# Fitting a nanobody to an archaeal sulfur carrier

This site on the archaeal molybdopterin synthase sulfur carrier subunit poses a mixed chemical problem. Exposed aliphatic and aromatic side chains lie among charges and backbone groups, so a binder must cover greasy surface without stranding polar atoms. All structures and binding effects here are computed estimates, untested by experiment.

Target: MGKVVLYGELARRAGTREINVNTTGRTVLEILFNIAEQYNIKDLLFAKGKVRPFYLILIDGKDFLTLGLLNKQIEEEKEIKVIPVFHGGKS

Starting nanobody: QVQLQESGGGLVQAGGSLRLSCAASGTISSIDIMGWYRQAPGKERELVAGIIRNGETFYADSVKSRFTISRDNAKNTVYLQMNSLKPEDTAVYYCAAIVFRGGRKTYWGQGTQVTVSS

Folding the sequences together gives this model.
Amino acid sequence: MGKVVLYGELARRAGTREINVNTTGRTVLEILFNIAEQYNIKDLLFAKGKVRPFYLILIDGKDFLTLGLLNKQIEEEKEIKVIPVFHGGKS
Amino acid sequence: QVQLQESGGGLVQAGGSLRLSCAASGTISSIDIMGWYRQAPGKERELVAGIIRNGETFYADSVKSRFTISRDNAKNTVYLQMNSLKPEDTAVYYCAAIVFRGGRKTYWGQGTQVTVSS
Repeated sequence: MGKVVLYGELARRAGTREINVNTTGRTVLEILFNIAEQYNIKDLLFAKGKVRPFYLILIDGKDFLTLGLLNKQIEEEKEIKVIPVFHGGKS
Repeated sequence: QVQLQESGGGLVQAGGSLRLSCAASGTISSIDIMGWYRQAPGKERELVAGIIRNGETFYADSVKSRFTISRDNAKNTVYLQMNSLKPEDTAVYYCAAIVFRGGRKTYWGQGTQVTVSS
């Protein structure tokens, strides 16, 4: 069983830090969209169908957002860390 | 447009130290994250460390406590102090600048080779 680990405001709004999910055969984008709907964090995580720019999304130390891997299928059950990169809070 | 120039790579024995530098120029006021990534032959590029506009830092688990990222705002330069180097740290190290405005955009340096011999 894989999982999504939410940090910061994501965890607070979702009411949990960890969400168990199956990751094999799915993309990070698909998984994040589904949990965003389920845990009412869509407006924090997405804008106009895309993940907002101020996150790090890490799997095995790989920065999936920066490296353009959100649509790559995950081949195993993995831990997906979703980390807000705090940007001063006012803008 | 952001231009990045790395320096400081080289050959070092295991247990040694190196300090990498990355000087930024161009529209540097727009940069939200500066960071270091590395890529070993036959492997995917991976995050090493980053520093956010507000000064907060983050690290890959594999380098935490051994590497330190820092920034000199007067010189628009970030540094990566790499201590207790291991052969598995051998890679090309790339500086990156990430700009959030206008949809996330990443600027990359040309890379600097770090080789750690046993």

Numbering runs sequentially along each chain, without an antibody scheme. Every swap is in the nanobody, and the parent sequence is the best design so far.

## Candidate 1: D32->N + N54->D + R104->W

D32 hydrogen-bonds to target H87, N54 grazes target F86, and R104 hydrogen-bonds to the target's T66 and its backbone at P53 and Y55. I'd call this a heavy loser for predicted binding. No reliable pose emerges, perhaps because tryptophan cannot replace arginine's several donors.

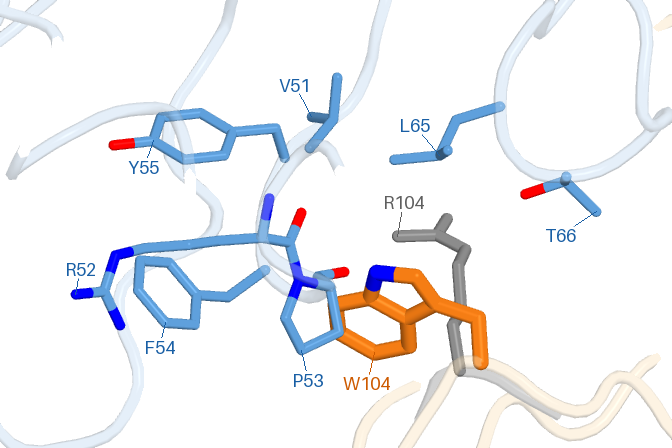
R104->W laid onto the parent pose near target P53, Y55 and T66, with the old side chain gray, the new orange and target residues blue. Only one of the repeated predictions is pictured each time, with dashes for its possible hydrogen bonds; the text goes by what most predictions agree on, which may be fewer bonds.

## Candidate 2: I52->L + N54->D + F100->W

I52 rests on target V85, N54 skims target F86, and F100 covers target P53, F54, V85 and H87. Predicted binding deteriorates sharply. Without a trustworthy pose, I cannot apportion the blame.

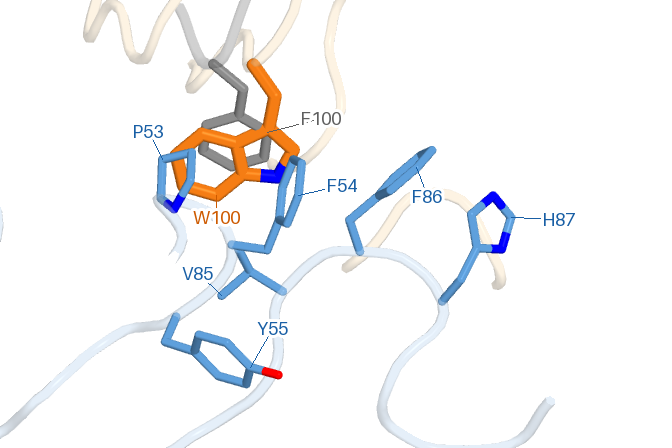
F100->W beside target P53, F54, V85 and H87.

## Candidate 3: D32->N + I33->T + T106->P

In CDR1, D32 bonds to target H87 and I33 touches target V85; in CDR3, T106 meets target T66. The modeled complex binds far less tightly than the parent's. Its geometry is unresolved, though lost hydrophobic surface or a proline-constrained backbone could contribute.

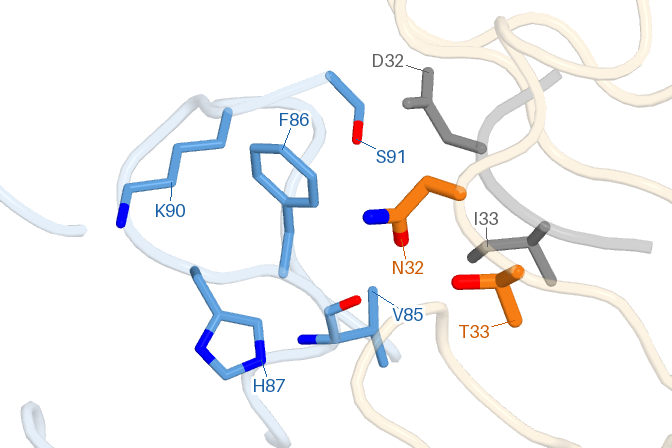
D32->N + I33->T near target V85, F86 and H87.

## Candidate 4: I33->W + N54->D

I33 lies against target V85, while N54 in CDR2 hardly reaches target F86. For this variant, the interface is predicted to bind far better, and it becomes the parent sequence. W33 reaches L56 on a target strand, and D54 settles against target H87. The indole probably covers more hydrophobic surface while the carboxylate suits histidine, but their contributions cannot be separated.

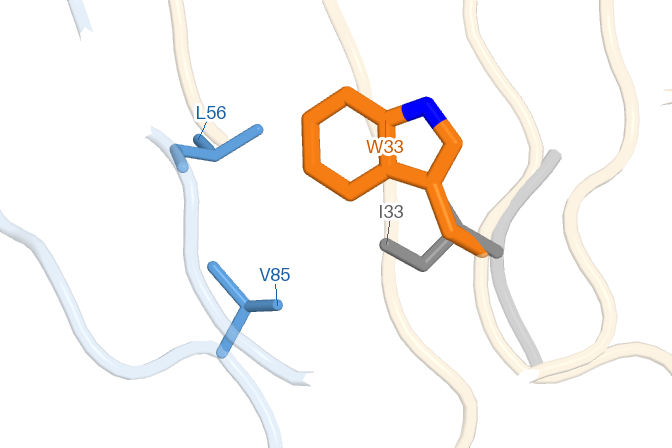
I33->W with target L56 and V85.

## Candidate 5: W33->I + D54->S

W33 contacts target L56, and D54 target H87. I'd expect this pair to be a loser for binding, by a wide margin. I33 returns to target V85, S54 only brushes target F86, and binder F58 loses target V85. The smaller side chains apparently forfeit the contacts just gained.

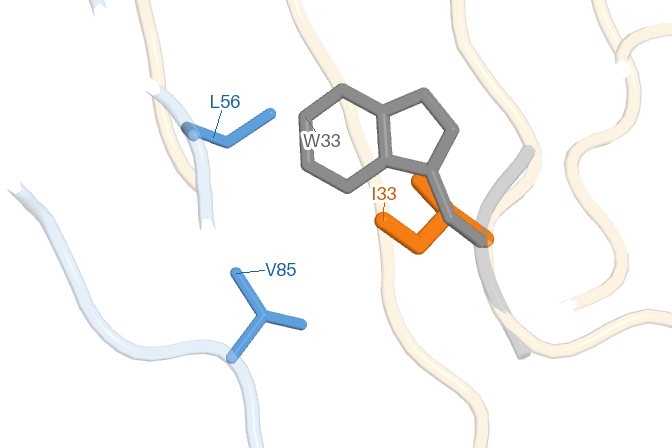
W33->I with target L56 and V85.

## Candidate 6: F58->G + F100->Y

Binder F58 spans target L56, I83 and V85, while F100 covers target P53, F54, V85 and F86. Computed binding falls steeply, with no dependable pose. Glycine removes a whole ring from the hydrophobic patch, and tyrosine's hydroxyl may be awkward to bury.

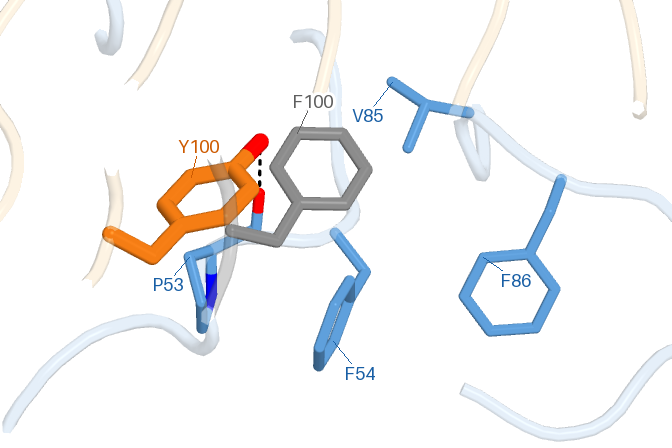
F100->Y among target P53, F54, V85 and F86.

## Candidate 7: I52->V + K105->P

I52 touches target V85, while K105 in CDR3 has no lasting partner on the target. The complex is predicted to bind more tightly than the parent's, so both swaps carry forward. V52 keeps the same contact and P105 makes no steady one, leaving the gain unexplained. Proline might stiffen the loop.

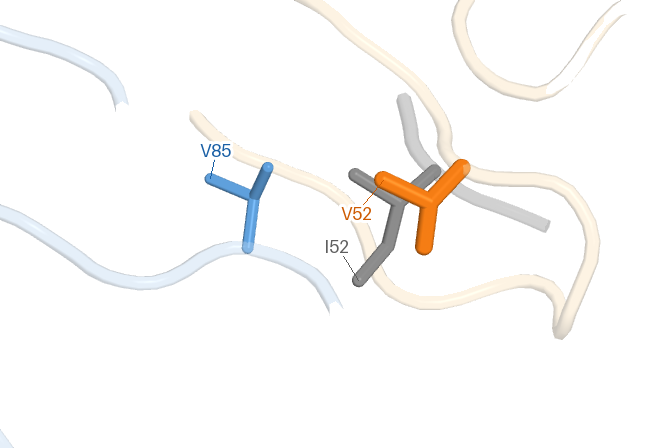
I52->V against target V85.

## Candidate 8: V52->I + E56->W + F100->W

V52 sits on target V85, E56 in CDR2 lacks a steady contact, and F100 covers target P53, F54, V85 and F86. The modeled interface binds better, making this the parent sequence.

I52 reaches both V85 and F86 of the target, and W56 joins it on V85. W100 keeps the old ring's partners and adds a hydrogen bond to the target's P53 backbone. Binder F58 trades target V85 for L58, W33 gives up a contact with target V85, and R104 loses its bond to target Y55. Broader coverage and the new bond plausibly outweigh those losses.

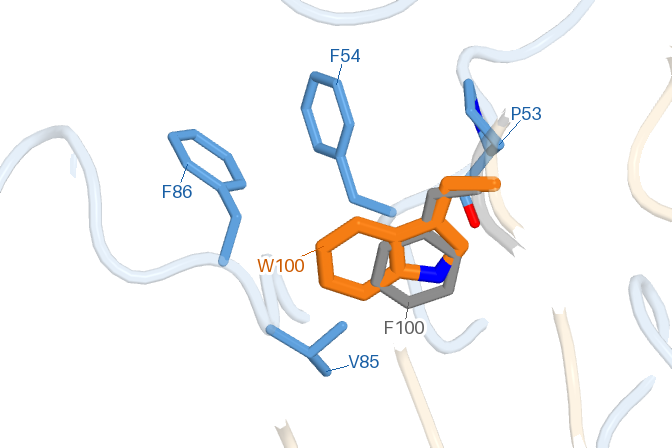
F100->W among target P53, F54, V85 and F86.

## Candidate 9: I52->L + W56->E + W100->F

All three old residues touch target V85; I52 and W100 also reach target F86. On the predictions, I'd call this a big loser for binding. L52 and F100 miss target F86, E56 disengages, and the indole's hydrogen bond disappears. This variant differs from candidate 7 only by leucine for valine at 52, and the drop exceeds the preceding gain, hinting that leucine fits poorly.

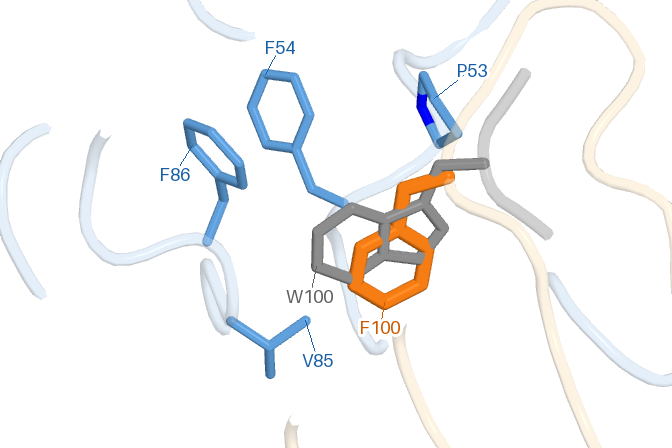
W100->F among target P53, F54, V85 and F86.

## Candidate 10: W33->E + W100->F + R104->Y

W33 leans on target L56, while W100 and R104 both hydrogen-bond to the target's P53 backbone. Expected binding deteriorates greatly, and no convincing pose remains. Putting a charge beside leucine while disturbing both donors is probably costly.

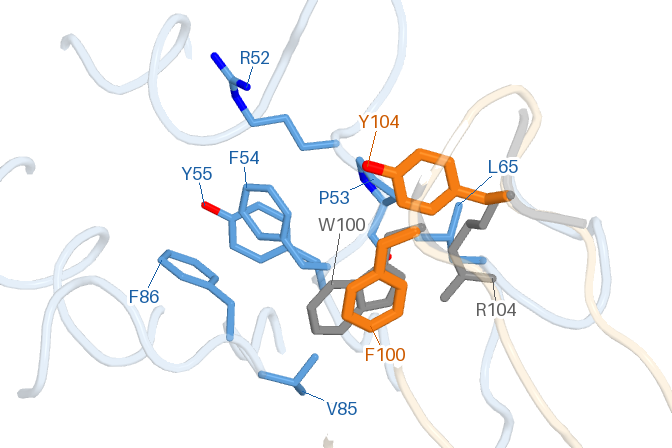
W100->F + R104->Y laid onto the parent pose near target P53, F54, L65 and V85.

## Candidate 11: D54->N + I98->L + W100->L

D54 hydrogen-bonds to target H87, I98 in CDR3 touches target T66, and W100 bonds to target P53. The computed complex binds much less tightly than the parent's. The pose shifts: N54 moves to target K90, L98 grazes target L56 and V85, and L100 loses target P53. Framework L47 also loses its backbone bond to target G61, suggesting that the disruption spreads beyond the loops.

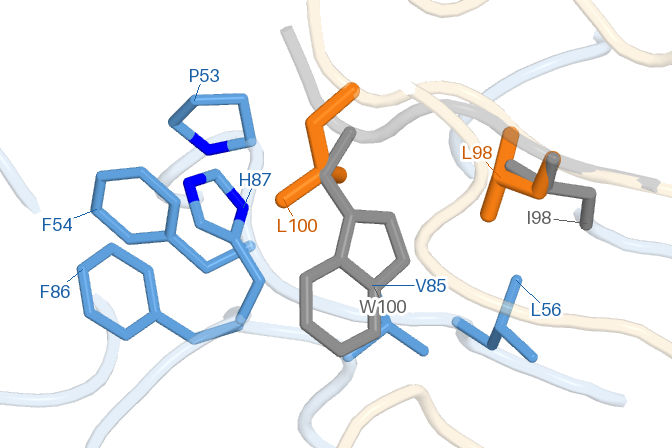
W100->L + I98->L near target P53, F54, L56 and V85, with the old binder laid onto the new pose.

## Candidate 12: D54->E + R104->H + T106->R

D54 bonds to target H87, R104 bridges target P53 and T66, and T106 skims that same threonine. This interface is expected to bind far worse. No pose is credible; histidine may be too short for the bridge, and an arginine at 106 evidently does not rescue the combination.

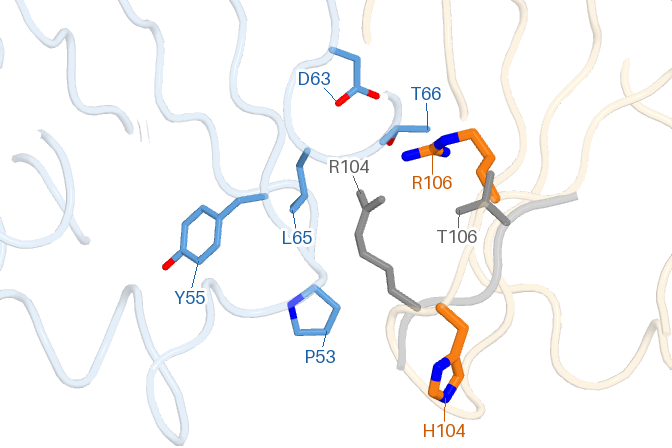
T106->R + R104->H laid onto the parent pose near target P53, D63 and T66.

## Candidate 13: W33->I + I52->L

W33 covers target L56, and I52 target V85 and F86. I'd call these swaps a decided loser for modeled binding. I33 scarcely reaches target V85, L52 loses target F86, and framework L47 comes off target L56. Thinner hydrophobic coverage probably explains the large drop, despite R104 regaining its bond to target Y55.

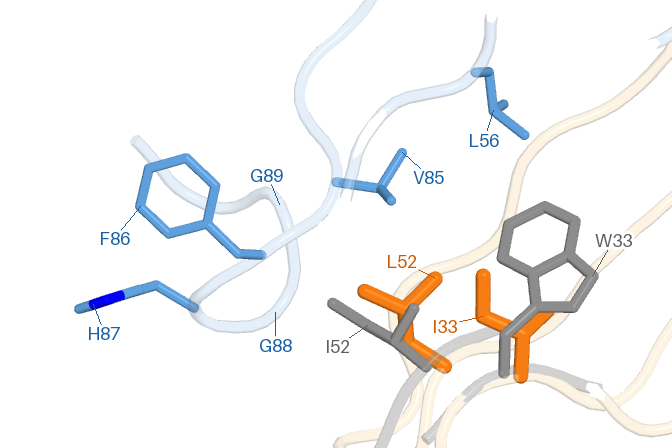
I52->L + W33->I near target L56, V85 and F86.

## Candidate 14: I52->T + I98->V + T106->W

I52 contacts target V85 and F86; I98 rests on target T66, which T106 only brushes. Predicted binding worsens substantially. T52 loses target F86 and V98 nearly leaves target T66. W106 lies against that threonine and hydrogen-bonds to its backbone, which apparently cannot offset the trimmed isoleucines.

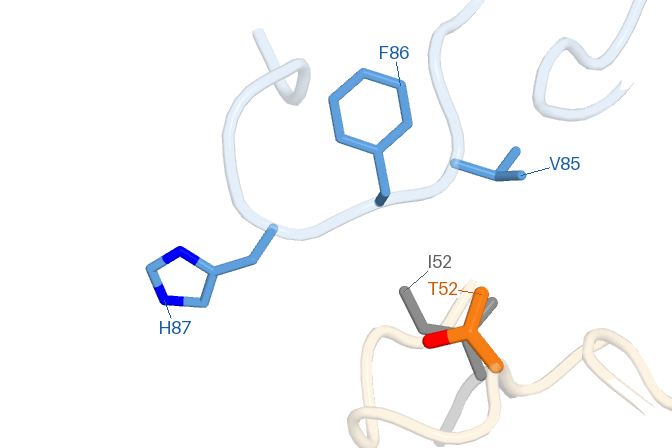
I52->T near target V85, F86 and H87.

## Candidate 15: I52->W + D54->H

I52 and D54 together hold the target loop from V85 to H87. The complex is predicted to bind much more loosely than the parent's. Its arrangement is uncertain, but the indole may crowd the loop, and histidine removes the carboxylate facing target H87.

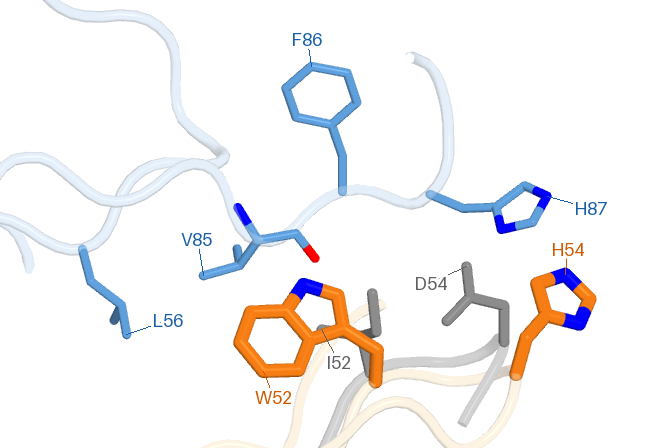
I52->W + D54->H laid onto the parent pose near target V85, F86 and H87.

## Candidate 16: D54->E + F58->I + R104->S

D54 bonds to target H87, binder F58 lies across target L56 and L58, and R104 links target P53 and T66. The computed interface binds far worse, without a settled pose. Serine probably cannot span arginine's partners, and isoleucine may cover the strand less well than a ring.

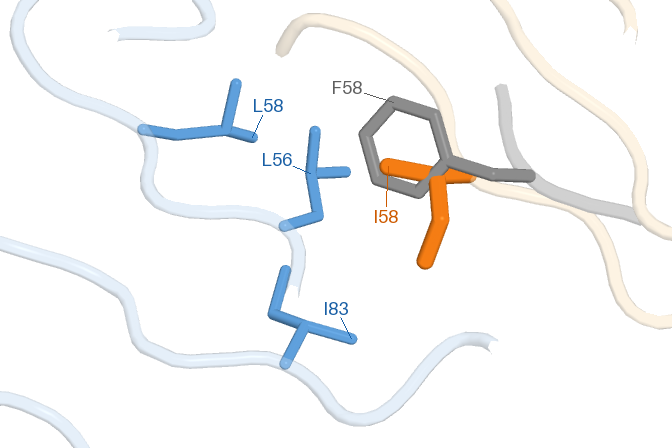
F58->I beside target L56, L58 and I83.

## Candidate 17: D54->E + R104->Y

D54 pairs with target H87, while R104 touches target L65 and bonds to target P53 and T66. I'd predict a severe loser for binding. With no reliable pose to inspect, I can only suggest that glutamate overshoots its partner or that tyrosine cannot reproduce arginine's bonds.

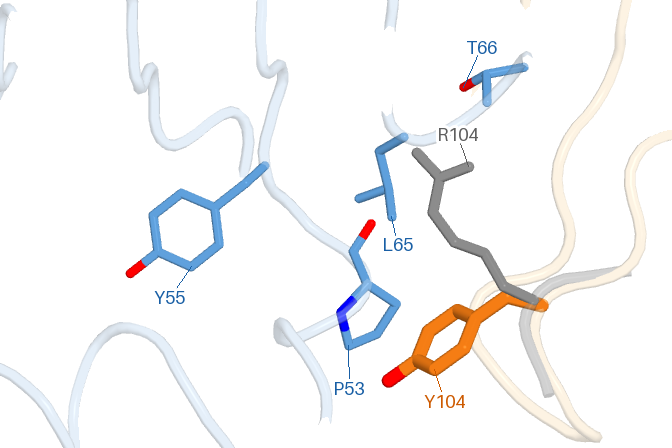
R104->Y laid onto the parent pose near target P53, L65 and T66.

## The resulting design and what the target wants

Candidate 8 is the best overall, with far better predicted binding than the start. It carries I33->W + N54->D + E56->W + F100->W + K105->P, and its interface is modeled with confidence.

Final nanobody: QVQLQESGGGLVQAGGSLRLSCAASGTISSIDWMGWYRQAPGKERELVAGIIRDGWTFYADSVKSRFTISRDNAKNTVYLQMNSLKPEDTAVYYCAAIVWRGGRPTYWGQGTQVTVSS

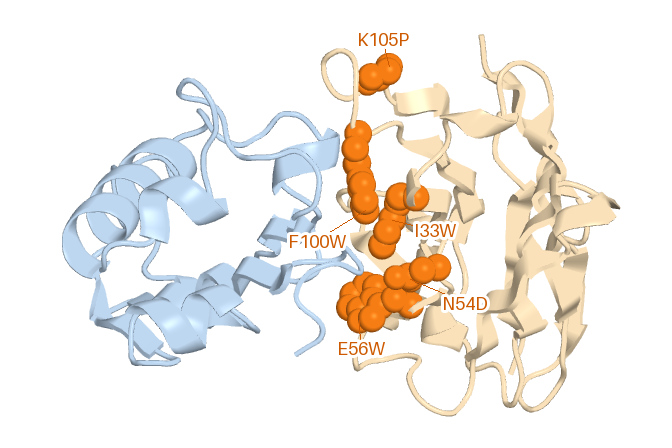
The whole final complex, with the target pale blue, the binder pale orange and side chains differing from the start as orange spheres.

The predictions favor broad hydrophobic coverage: aromatic binder residues W33 and F58 over target L56, W56 on target V85, and W100 across the target's P53, F54, V85 and F86, where it also donates a backbone hydrogen bond. Binder position 52 appears to suit a nonpolar, beta-branched side chain, isoleucine or valine.

Around that patch, they favor aspartate at 54 facing target H87 and arginine at 104 bridging target P53 and T66. The framework completes the edge, with Y37 on target D63, E44 on target K62, and R45 and W108 on target L67.

They disfavor combinations that shrink the aromatic residues, replace R104 or D54, or put leucine, threonine or tryptophan at 52. Because every candidate combines swaps, these preferences for individual positions remain inferences.